The target is a DegV domain-containing protein from Oceanithermus. The site spans several of its helices and loops, together with nearby strands, and mixes hydrophobic side chains with charged ones.

Target sequence: MAKDEIIGVVTDPGSSLTPEAARRKGVLLLDPTAPLEPQYRRLLEHFDRLLSLHASPELCPMHDAAAQAAAGLADRVRVVDTRLGSAGLGAAALRAAEWIAHGADEKETLREIERLAHEGRFFLLTHDLSQLVENRMLPPLVGRFGQALGHWALIGLEKGRFQAPRPVRDAKLLSTIAGLLKRRYGPLRLRVRATFGDLPDEVRGRLKEALARELHLEAGTLAPMDPVARMRVGDHALAVFAYPV

The starting design, a 67-residue minibinder: MILTYEELFAIVEAGRQLKKEAEENGTVEIDGKTYKAKEEAKLRSAFFKMKLRQLFKQDFDEWDEEQ

Modelled complex:
Amino acid sequence: MAKDEIIGVVTDPGSSLTPEAARRKGVLLLDPTAPLEPQYRRLLEHFDRLLSLHASPELCPMHDAAAQAAAGLADRVRVVDTRLGSAGLGAAALRAAEWIAHGADEKETLREIERLAHEGRFFLLTHDLSQLVENRMLPPLVGRFGQALGHWALIGLEKGRFQAPRPVRDAKLLSTIAGLLKRRYGPLRLRVRATFGDLPDEVRGRLKEALARELHLEAGTLAPMDPVARMRVGDHALAVFAYPV
Amino acid sequence: MILTYEELFAIVEAGRQLKKEAEENGTVEIDGKTYKAKEEAKLRSAFFKMKLRQLFKQDFDEWDEEQ
Repeated sequence: MAKDEIIGVVTDPGSSLTPEAARRKGVLLLDPTAPLEPQYRRLLEHFDRLLSLHASPELCPMHDAAAQAAAGLADRVRVVDTRLGSAGLGAAALRAAEWIAHGADEKETLREIERLAHEGRFFLLTHDLSQLVENRMLPPLVGRFGQALGHWALIGLEKGRFQAPRPVRDAKLLSTIAGLLKRRYGPLRLRVRATFGDLPDEVRGRLKEALARELHLEAGTLAPMDPVARMRVGDHALAVFAYPV
Repeated sequence: MILTYEELFAIVEAGRQLKKEAEENGTVEIDGKTYKAKEEAKLRSAFFKMKLRQLFKQDFDEWDEEQ
């Protein structure tokens, strides 16, 4: 019975999934500019159940808005605090759709999402230190000094919360990401999702090369950075989420 | 709601039509397995999962770039 139900995987634009990418992988995107309950009811005309994945409530209000919209639909809509965000939320949505496609039920899929939150690692890197100062993530003098030196800030995510920024020199940006992942995972097979703000196109190739040199990569995705992350850390930024398979 | 998801809706609807095909032909084959019309939930689920799997590809030497 439960394995015979057709489950729609739903998320929101904070996942970094474009409408075309979501469609290509069988993921449904909510439109946060319109009431959410009618959107759920429309989807339930086709799907037996919905699994609705959202970033940690600590990062944005979307989870709580979705839960409120689904309150009268709780028997058919599961709203999930993934404890992830940005590239990590997108990875969770894609992984959930993949698991359902290969026969997982809702419980099995939820356990896999929880595993991503626990075992995965998220890095957000930004050159826009002034945006971090405005958002009270850096003191003004630290922001000015770091900006003058051409530093980036590296921000982790733990238990659904952004961690304190750490400085990274521009020349060491990609090797720092690769080194952190190598130290954490060693030879384990990893999947990676990377999202990019307004950075030169060659940064994508350089990131791929840096990670492939140091890590056992099974697969990856590259996407434009989501608007939630851009509001937090600015446009000259990237995010990386990795998890072992 | 984004209208670009009509293809997923059509996949679900096509699964509902497969019961009618099984009634007419006795059975229907989905992903190498045979179903009778009385197994509607199973054949709907199998068809949806088969079509959804076609959307996923794994290649260790390639990155999937979203547009």

All structures and binding effects here come from computation, not measurement. Each round makes substitutions in the best binder so far, called the reference.

## Round 1: Glu66

How should the variant with serine in place of Glu66 rank against the reference?

Prediction: Level with it, so the reference stays.

On the binder's terminal strand, Glu66 forms a salt bridge with target Arg193 and pairs with the backbone of target Leu222. Serine keeps no steady contact, and binder Asp64 loses its backbone pairing too. New packing by binder Trp63 may compensate.

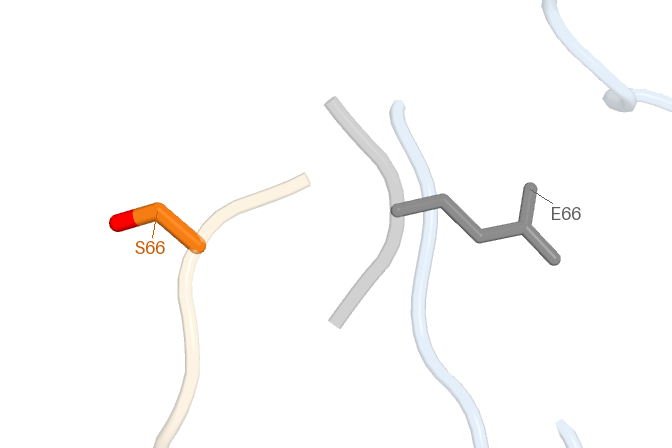
Serine in place of Glu66, old binder overlaid on the new pose, with the old side chain gray, the new orange, and no target residue (otherwise blue) near enough to draw. Dashes in these pictures mark polar contacts in a single prediction; only those that persist from model to model count as bonds in the text.

## Round 2: Leu8

Would phenylalanine in place of Leu8 hurt how the binder sticks?

Prediction: No, likely no real effect. Leucine stays.

Both side chains reach from the first helix to target Gly26 and Leu28. The larger ring also meets target Phe47, apparently fitting without adding much.

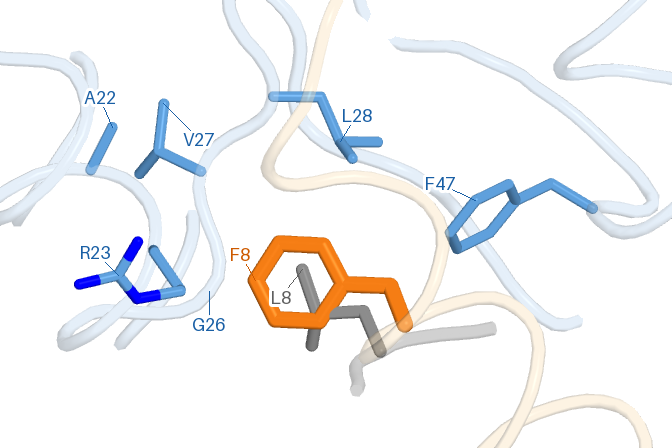
Phenylalanine in place of Leu8, with target Gly26, Leu28 and Phe47.

## Round 3: Tyr5 and Glu66

Do aspartate in place of Tyr5 and serine in place of Glu66 weaken or strengthen the grip?

Prediction: Neither; it is essentially unchanged, and the pair is set aside.

In the first helix, Tyr5 rests against target Arg23 and Leu28, which aspartate only grazes. Ser66 again lacks a steady partner. The contacts leave it unclear why these losses cost so little.

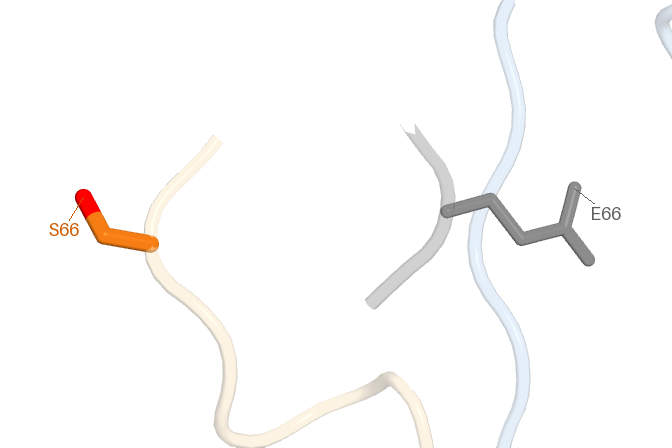
Serine in place of Glu66, old binder overlaid on the new pose, with no target residue in range.

## Round 4: Leu52 and Glu65

If the reference acquires glutamate in place of Leu52 and aspartate in place of Glu65, which way does binding move?

Prediction: Downward, most likely. Neither is kept.

Leu52, in the second helix, lies against target Ala101, while strand residue Glu65 forms a salt bridge with target Lys208. The variant cannot be placed reliably. Charge at a nonpolar contact or a shortened reach to the lysine could be responsible.

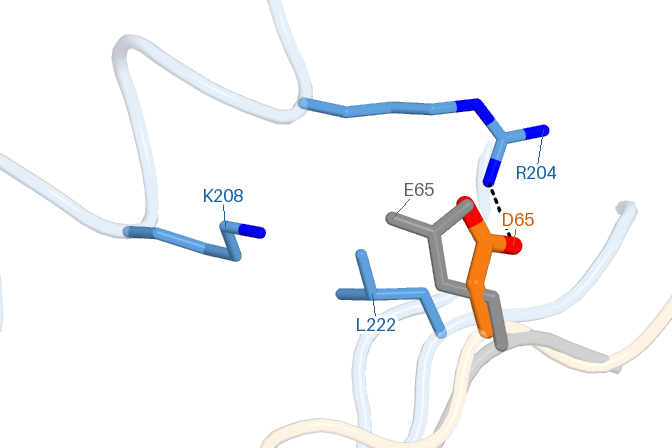
Aspartate in place of Glu65, with target Arg204, Lys208 and Leu222.

## Round 5: Ala41

Does tyrosine in place of Ala41 improve complementarity at the interface?

Prediction: No, binding worsens. Alanine stays.

Ala41, in the second helix, just brushes target Asp4. There may be too little room for a ring, though the variant's pose is too uncertain to tell.

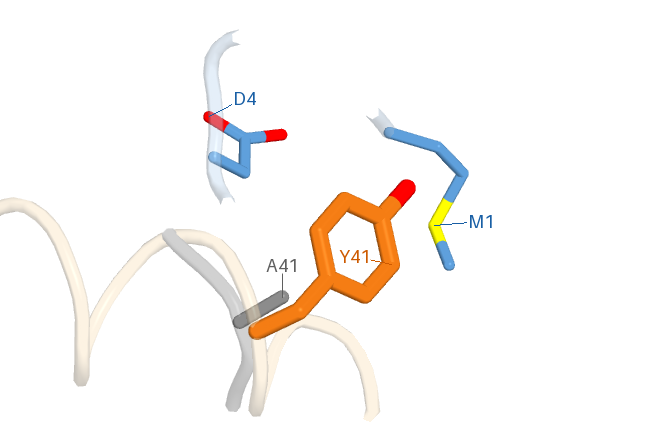
Tyrosine in place of Ala41, with target Met1 and Asp4.

## Round 6: Lys49

What happens to affinity with arginine in place of Lys49?

Prediction: Affinity rises, and this variant becomes the reference.

From the second helix, lysine hydrogen-bonds to the backbone of target Lys3. Arginine keeps that bond and adds the backbones of target Ile100 and Ala104. Its branched tip can donate several hydrogen bonds, which plausibly suits this cluster of carbonyls.

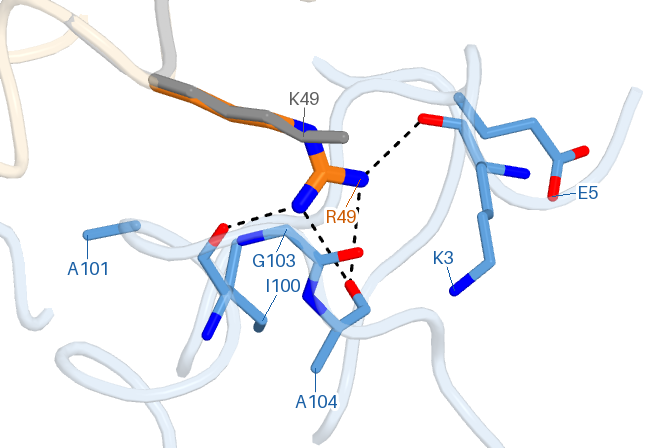
Arginine in place of Lys49, with target Lys3, Ile100 and Ala104.

## Round 7: Tyr5 and Asp64

Where does a variant with aspartate in place of Tyr5 and glutamate in place of Asp64 rank?

Prediction: Above the reference. Both are carried forward.

Asp5 trades packing against target Leu28 for salt bridges with target Arg23 and Arg42. Glu64 keeps the strand's backbone pairing and gains a salt bridge with target Lys25. Better charge matching is a likely reason, but neither substitution can claim it alone, and Asp5 makes no such bridges in round 3.

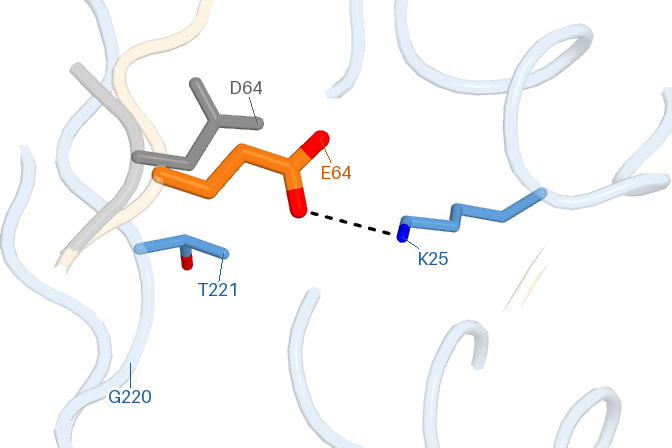
Glutamate in place of Asp64, with target Lys25, Gly220 and Thr221.

## Round 8: Phe48 and Phe60

Would methionine in place of Phe48 and arginine in place of Phe60 hurt binding?

Prediction: Yes, severely. Both are dropped.

Phe48, in the second helix, covers target Ile6 and Phe47, and loop residue Phe60 lies against target Glu218. No dependable pose emerges for the variant. Lost aromatic packing is a reasonable suspect, although the two effects cannot be separated.

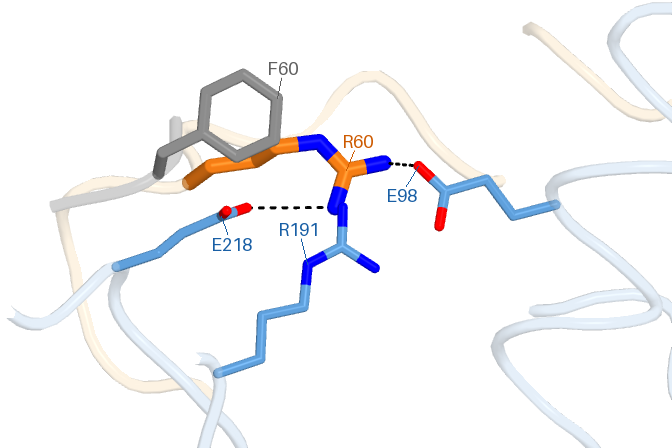
Arginine in place of Phe60, with target Glu98, Arg191 and Glu218.

## Round 9: Phe56 and Asp61

Is the grip stronger or weaker with tyrosine in place of Phe56 and asparagine in place of Asp61?

Prediction: Weaker, so the reference stands.

Both sit in the binder's loop. Tyrosine retains the packing against target Lys25, Ala97 and Glu98 and adds hydrogen bonds to the target backbone, while position 61 hardly meets the target either way. The contacts do not explain the decline, though burying a hydroxyl can be costly.

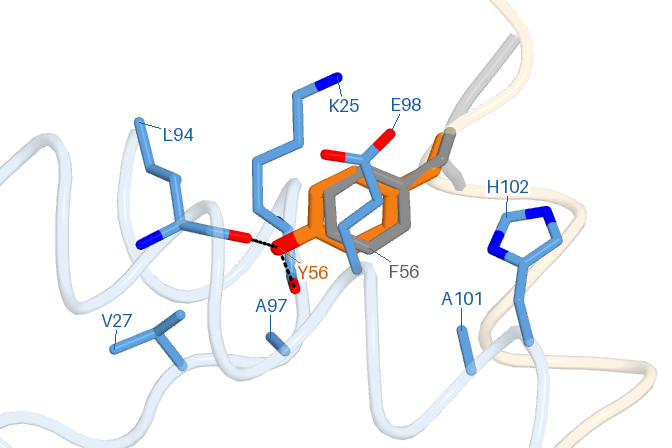
Tyrosine in place of Phe56, with target Lys25, Leu94, Ala97 and Glu98.

## Round 10: Glu64 and Glu66

Suppose the reference takes arginine in place of Glu64 and asparagine in place of Glu66: where does binding go?

Prediction: Far downward, most likely. Both glutamates stay.

The strand loses its salt bridges to target Lys25 and Arg193 and its backbone pairing with target Gly220 and Leu222. Arg64 finds the backbone of target Glu218 instead. Since serine is tolerated at 66 earlier, the charge reversal at 64 seems the likelier cause.

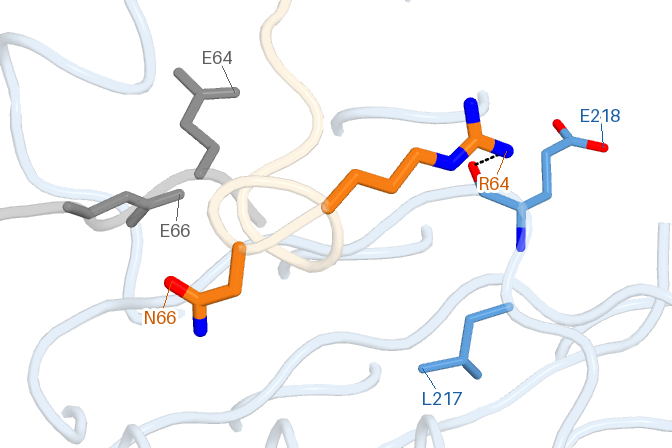
Arginine in place of Glu64 and asparagine in place of Glu66, old binder overlaid on the new pose, with target Leu217 and Glu218.

## Round 11: Ala41 and Arg49

Do histidine in place of Ala41 and phenylalanine in place of Arg49 improve the fit?

Prediction: No, binding worsens greatly. Neither is kept.

Phenylalanine cannot supply Arg49's hydrogen bonds to the target backbone, and histidine adds bulk beside target Asp4. Either could matter, but the variant's placement is uncertain.

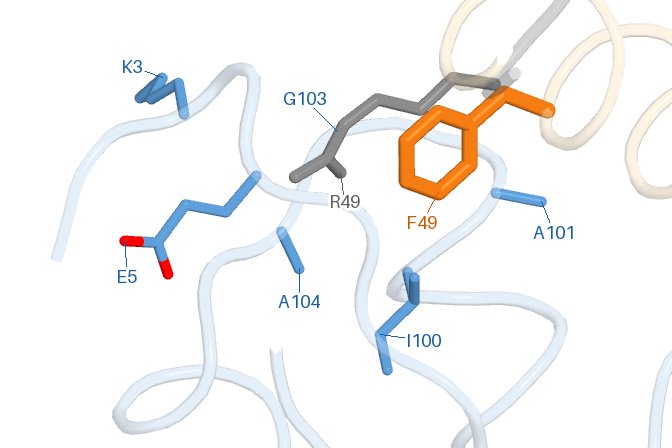
Phenylalanine in place of Arg49, with target Lys3, Ile100 and Ala104.

## Round 12: Trp63

What becomes of affinity with glutamate in place of Trp63?

Prediction: Affinity falls. Tryptophan stays.

This loop residue spreads across target Val192, Lys208 and Ala219 through Leu222. Glutamate merely skims target Leu222, suggesting that a smaller, charged group cannot replace the broad ring.

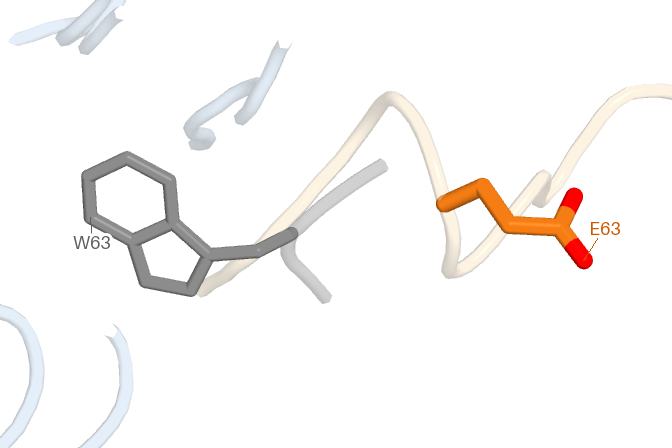
Glutamate in place of Trp63, old binder overlaid on the new pose, with no target residue close enough to show.

## Round 13: Leu3

How does the variant with glutamine in place of Leu3 rank?

Prediction: Above the reference, which it replaces.

Near the binder's N-terminus, both residues hydrogen-bond to target Arg23 through their own backbone. That unchanged contact does not account for the gain.

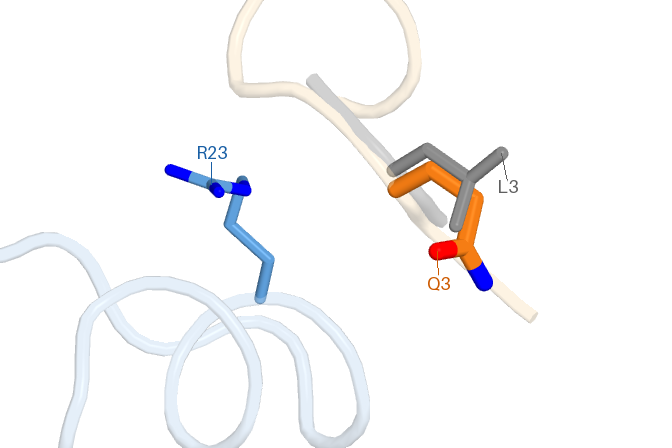
Glutamine in place of Leu3, with target Arg23.

## Round 14: Val12

Would tyrosine in place of Val12 hurt the binder's hold?

Prediction: Yes, badly. Valine stays.

From the first helix, valine nestles against target Ile6 and Phe47. Tyrosine touches target Ile6 and His46 instead, and binder Glu13 loses its hydrogen bond to that histidine. The ring is probably too large for this spot.

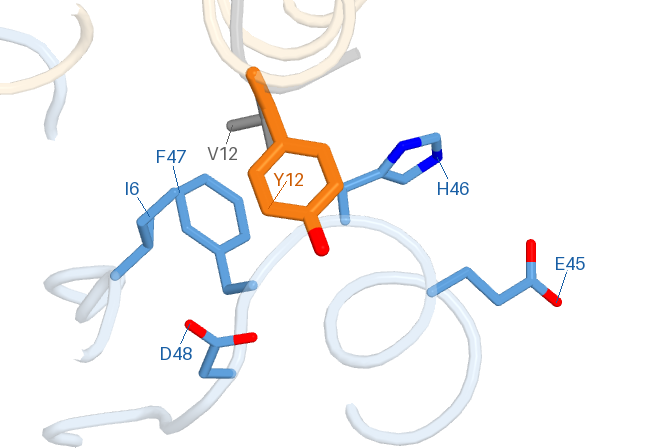
Tyrosine in place of Val12, with target Ile6, His46 and Phe47.

## Round 15: Ser45 and Leu52

Do alanine in place of Ser45 and methionine in place of Leu52 weaken or strengthen the grip?

Prediction: They strengthen it, and both join the reference.

Ala45 stays against target Asp4 but gives up serine's hydrogen bond to target Lys3. Met52 still touches target Ala101, now joined by binder Phe56. Binder Arg49 and Arg53 also lose hydrogen bonds, so improved packing may outweigh the polar losses. Neither substitution is tested alone.

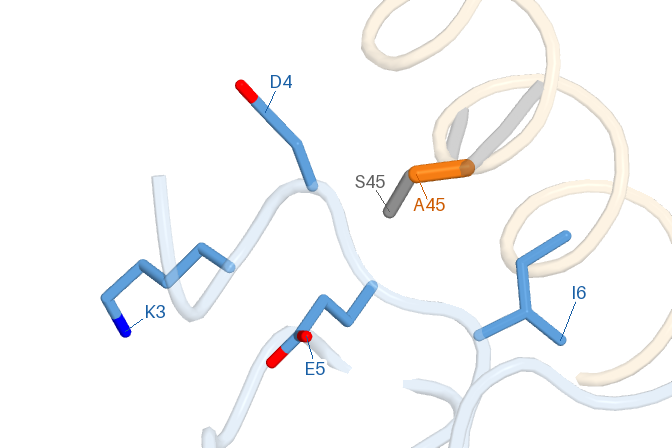
Alanine in place of Ser45, with target Lys3, Asp4 and Ile6.

## Round 16: Arg44 and Trp63

Given asparagine in place of Arg44 and leucine in place of Trp63, which direction would binding move?

Prediction: Steeply downward, most likely. Both are discarded.

In the second helix, Asn44 loses arginine's salt bridge to target Asp48 and scarcely reaches target Ile6. Of tryptophan's partners, Leu63 retains only target Leu222. Shortening both side chains probably loosens separate parts of the interface at once.

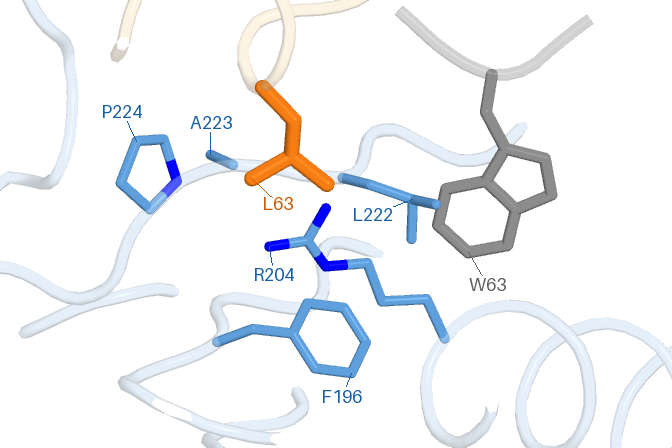
Leucine in place of Trp63, old binder overlaid on the new pose, with target Arg204, Leu222 and Pro224.

## Round 17: Phe48

Does aspartate in place of Phe48 improve complementarity?

Prediction: No, binding is far worse. Phenylalanine stays.

The ring that covers target Ile6 and Phe47 gives way to a short acid. No trustworthy pose results, but this hydrophobic patch presumably offers little to repay stripping water from a charge.

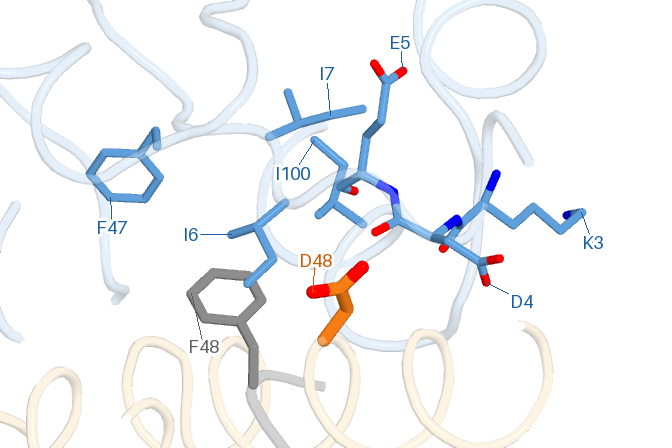
Aspartate in place of Phe48, overlaid on the earlier design's pose, with target Ile6, Ile7 and Phe47.

## Round 18: Val12 and Phe60

What happens to affinity with leucine in place of Val12 and aspartate in place of Phe60?

Prediction: Affinity holds steady, and the reference is retained.

Leucine keeps valine's contacts with target Ile6, His46 and Phe47. Asp60 replaces packing against target Glu218 with a nearby like charge, but gains backbone pairing with target Ala219. These effects may be small or may cancel.

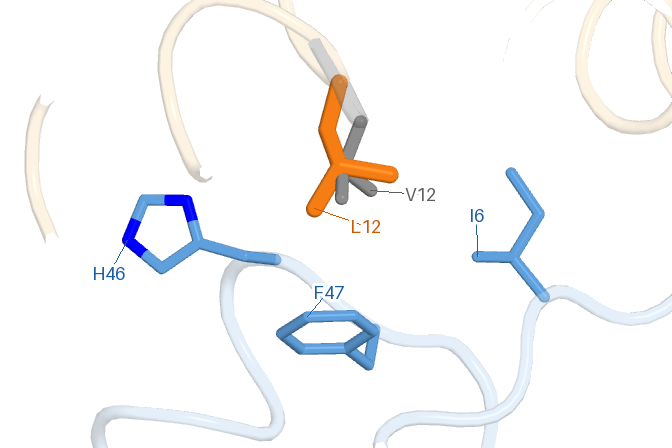
Leucine in place of Val12, with target Ile6, His46 and Phe47.

## What the target wants

The best design is the one from round 15: MIQTDEELFAIVEAGRQLKKEAEENGTVEIDGKTYKAKEEAKLRAAFFRMKMRQLFKQDFDEWEEEQ

It has glutamine in place of Leu3, aspartate in place of Tyr5, alanine in place of Ser45, arginine in place of Lys49, methionine in place of Leu52 and glutamate in place of Asp64. It is predicted to bind far better than the start, with a confidently modelled interface.

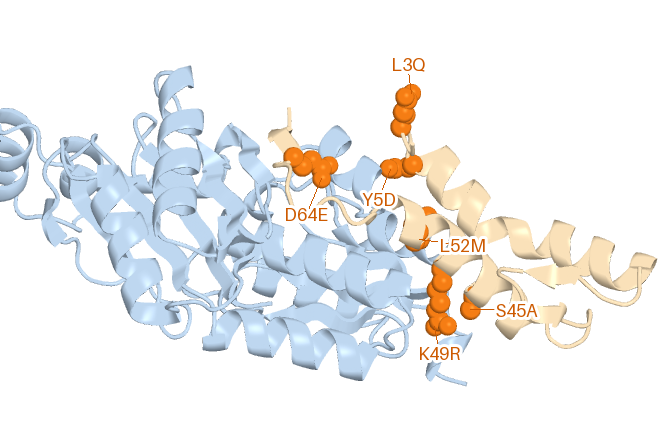
The final complex, target pale blue and binder pale orange, with side chains that differ from the start as orange spheres.

The predictions favor hydrophobic cover for target Ile6 and Phe47, supplied by binder Phe48, a modest aliphatic residue at 12, Phe9, and leucine or phenylalanine at 8. They also favor the binder's broad Trp63 ring, with Phe56 retained nearby. Along the second helix, they prefer Arg49 facing the target's backbone carbonyls, and Ala45 together with Met52.

Around this packing, the favored binder matches charges: its Asp5, Glu64 and Glu65 face target Arg23, Lys25 and Lys208, and its Arg44 faces target Asp48. Binder position 66 appears more forgiving.

The predictions argue against tyrosine at binder positions 12 or 41 and acids at 48 or 63. Less certainly, because the evidence comes from paired substitutions, they discourage shortening 44 or 63, a ring at 49, an acid at 52, a hydroxyl at 56 and a positive charge at 64.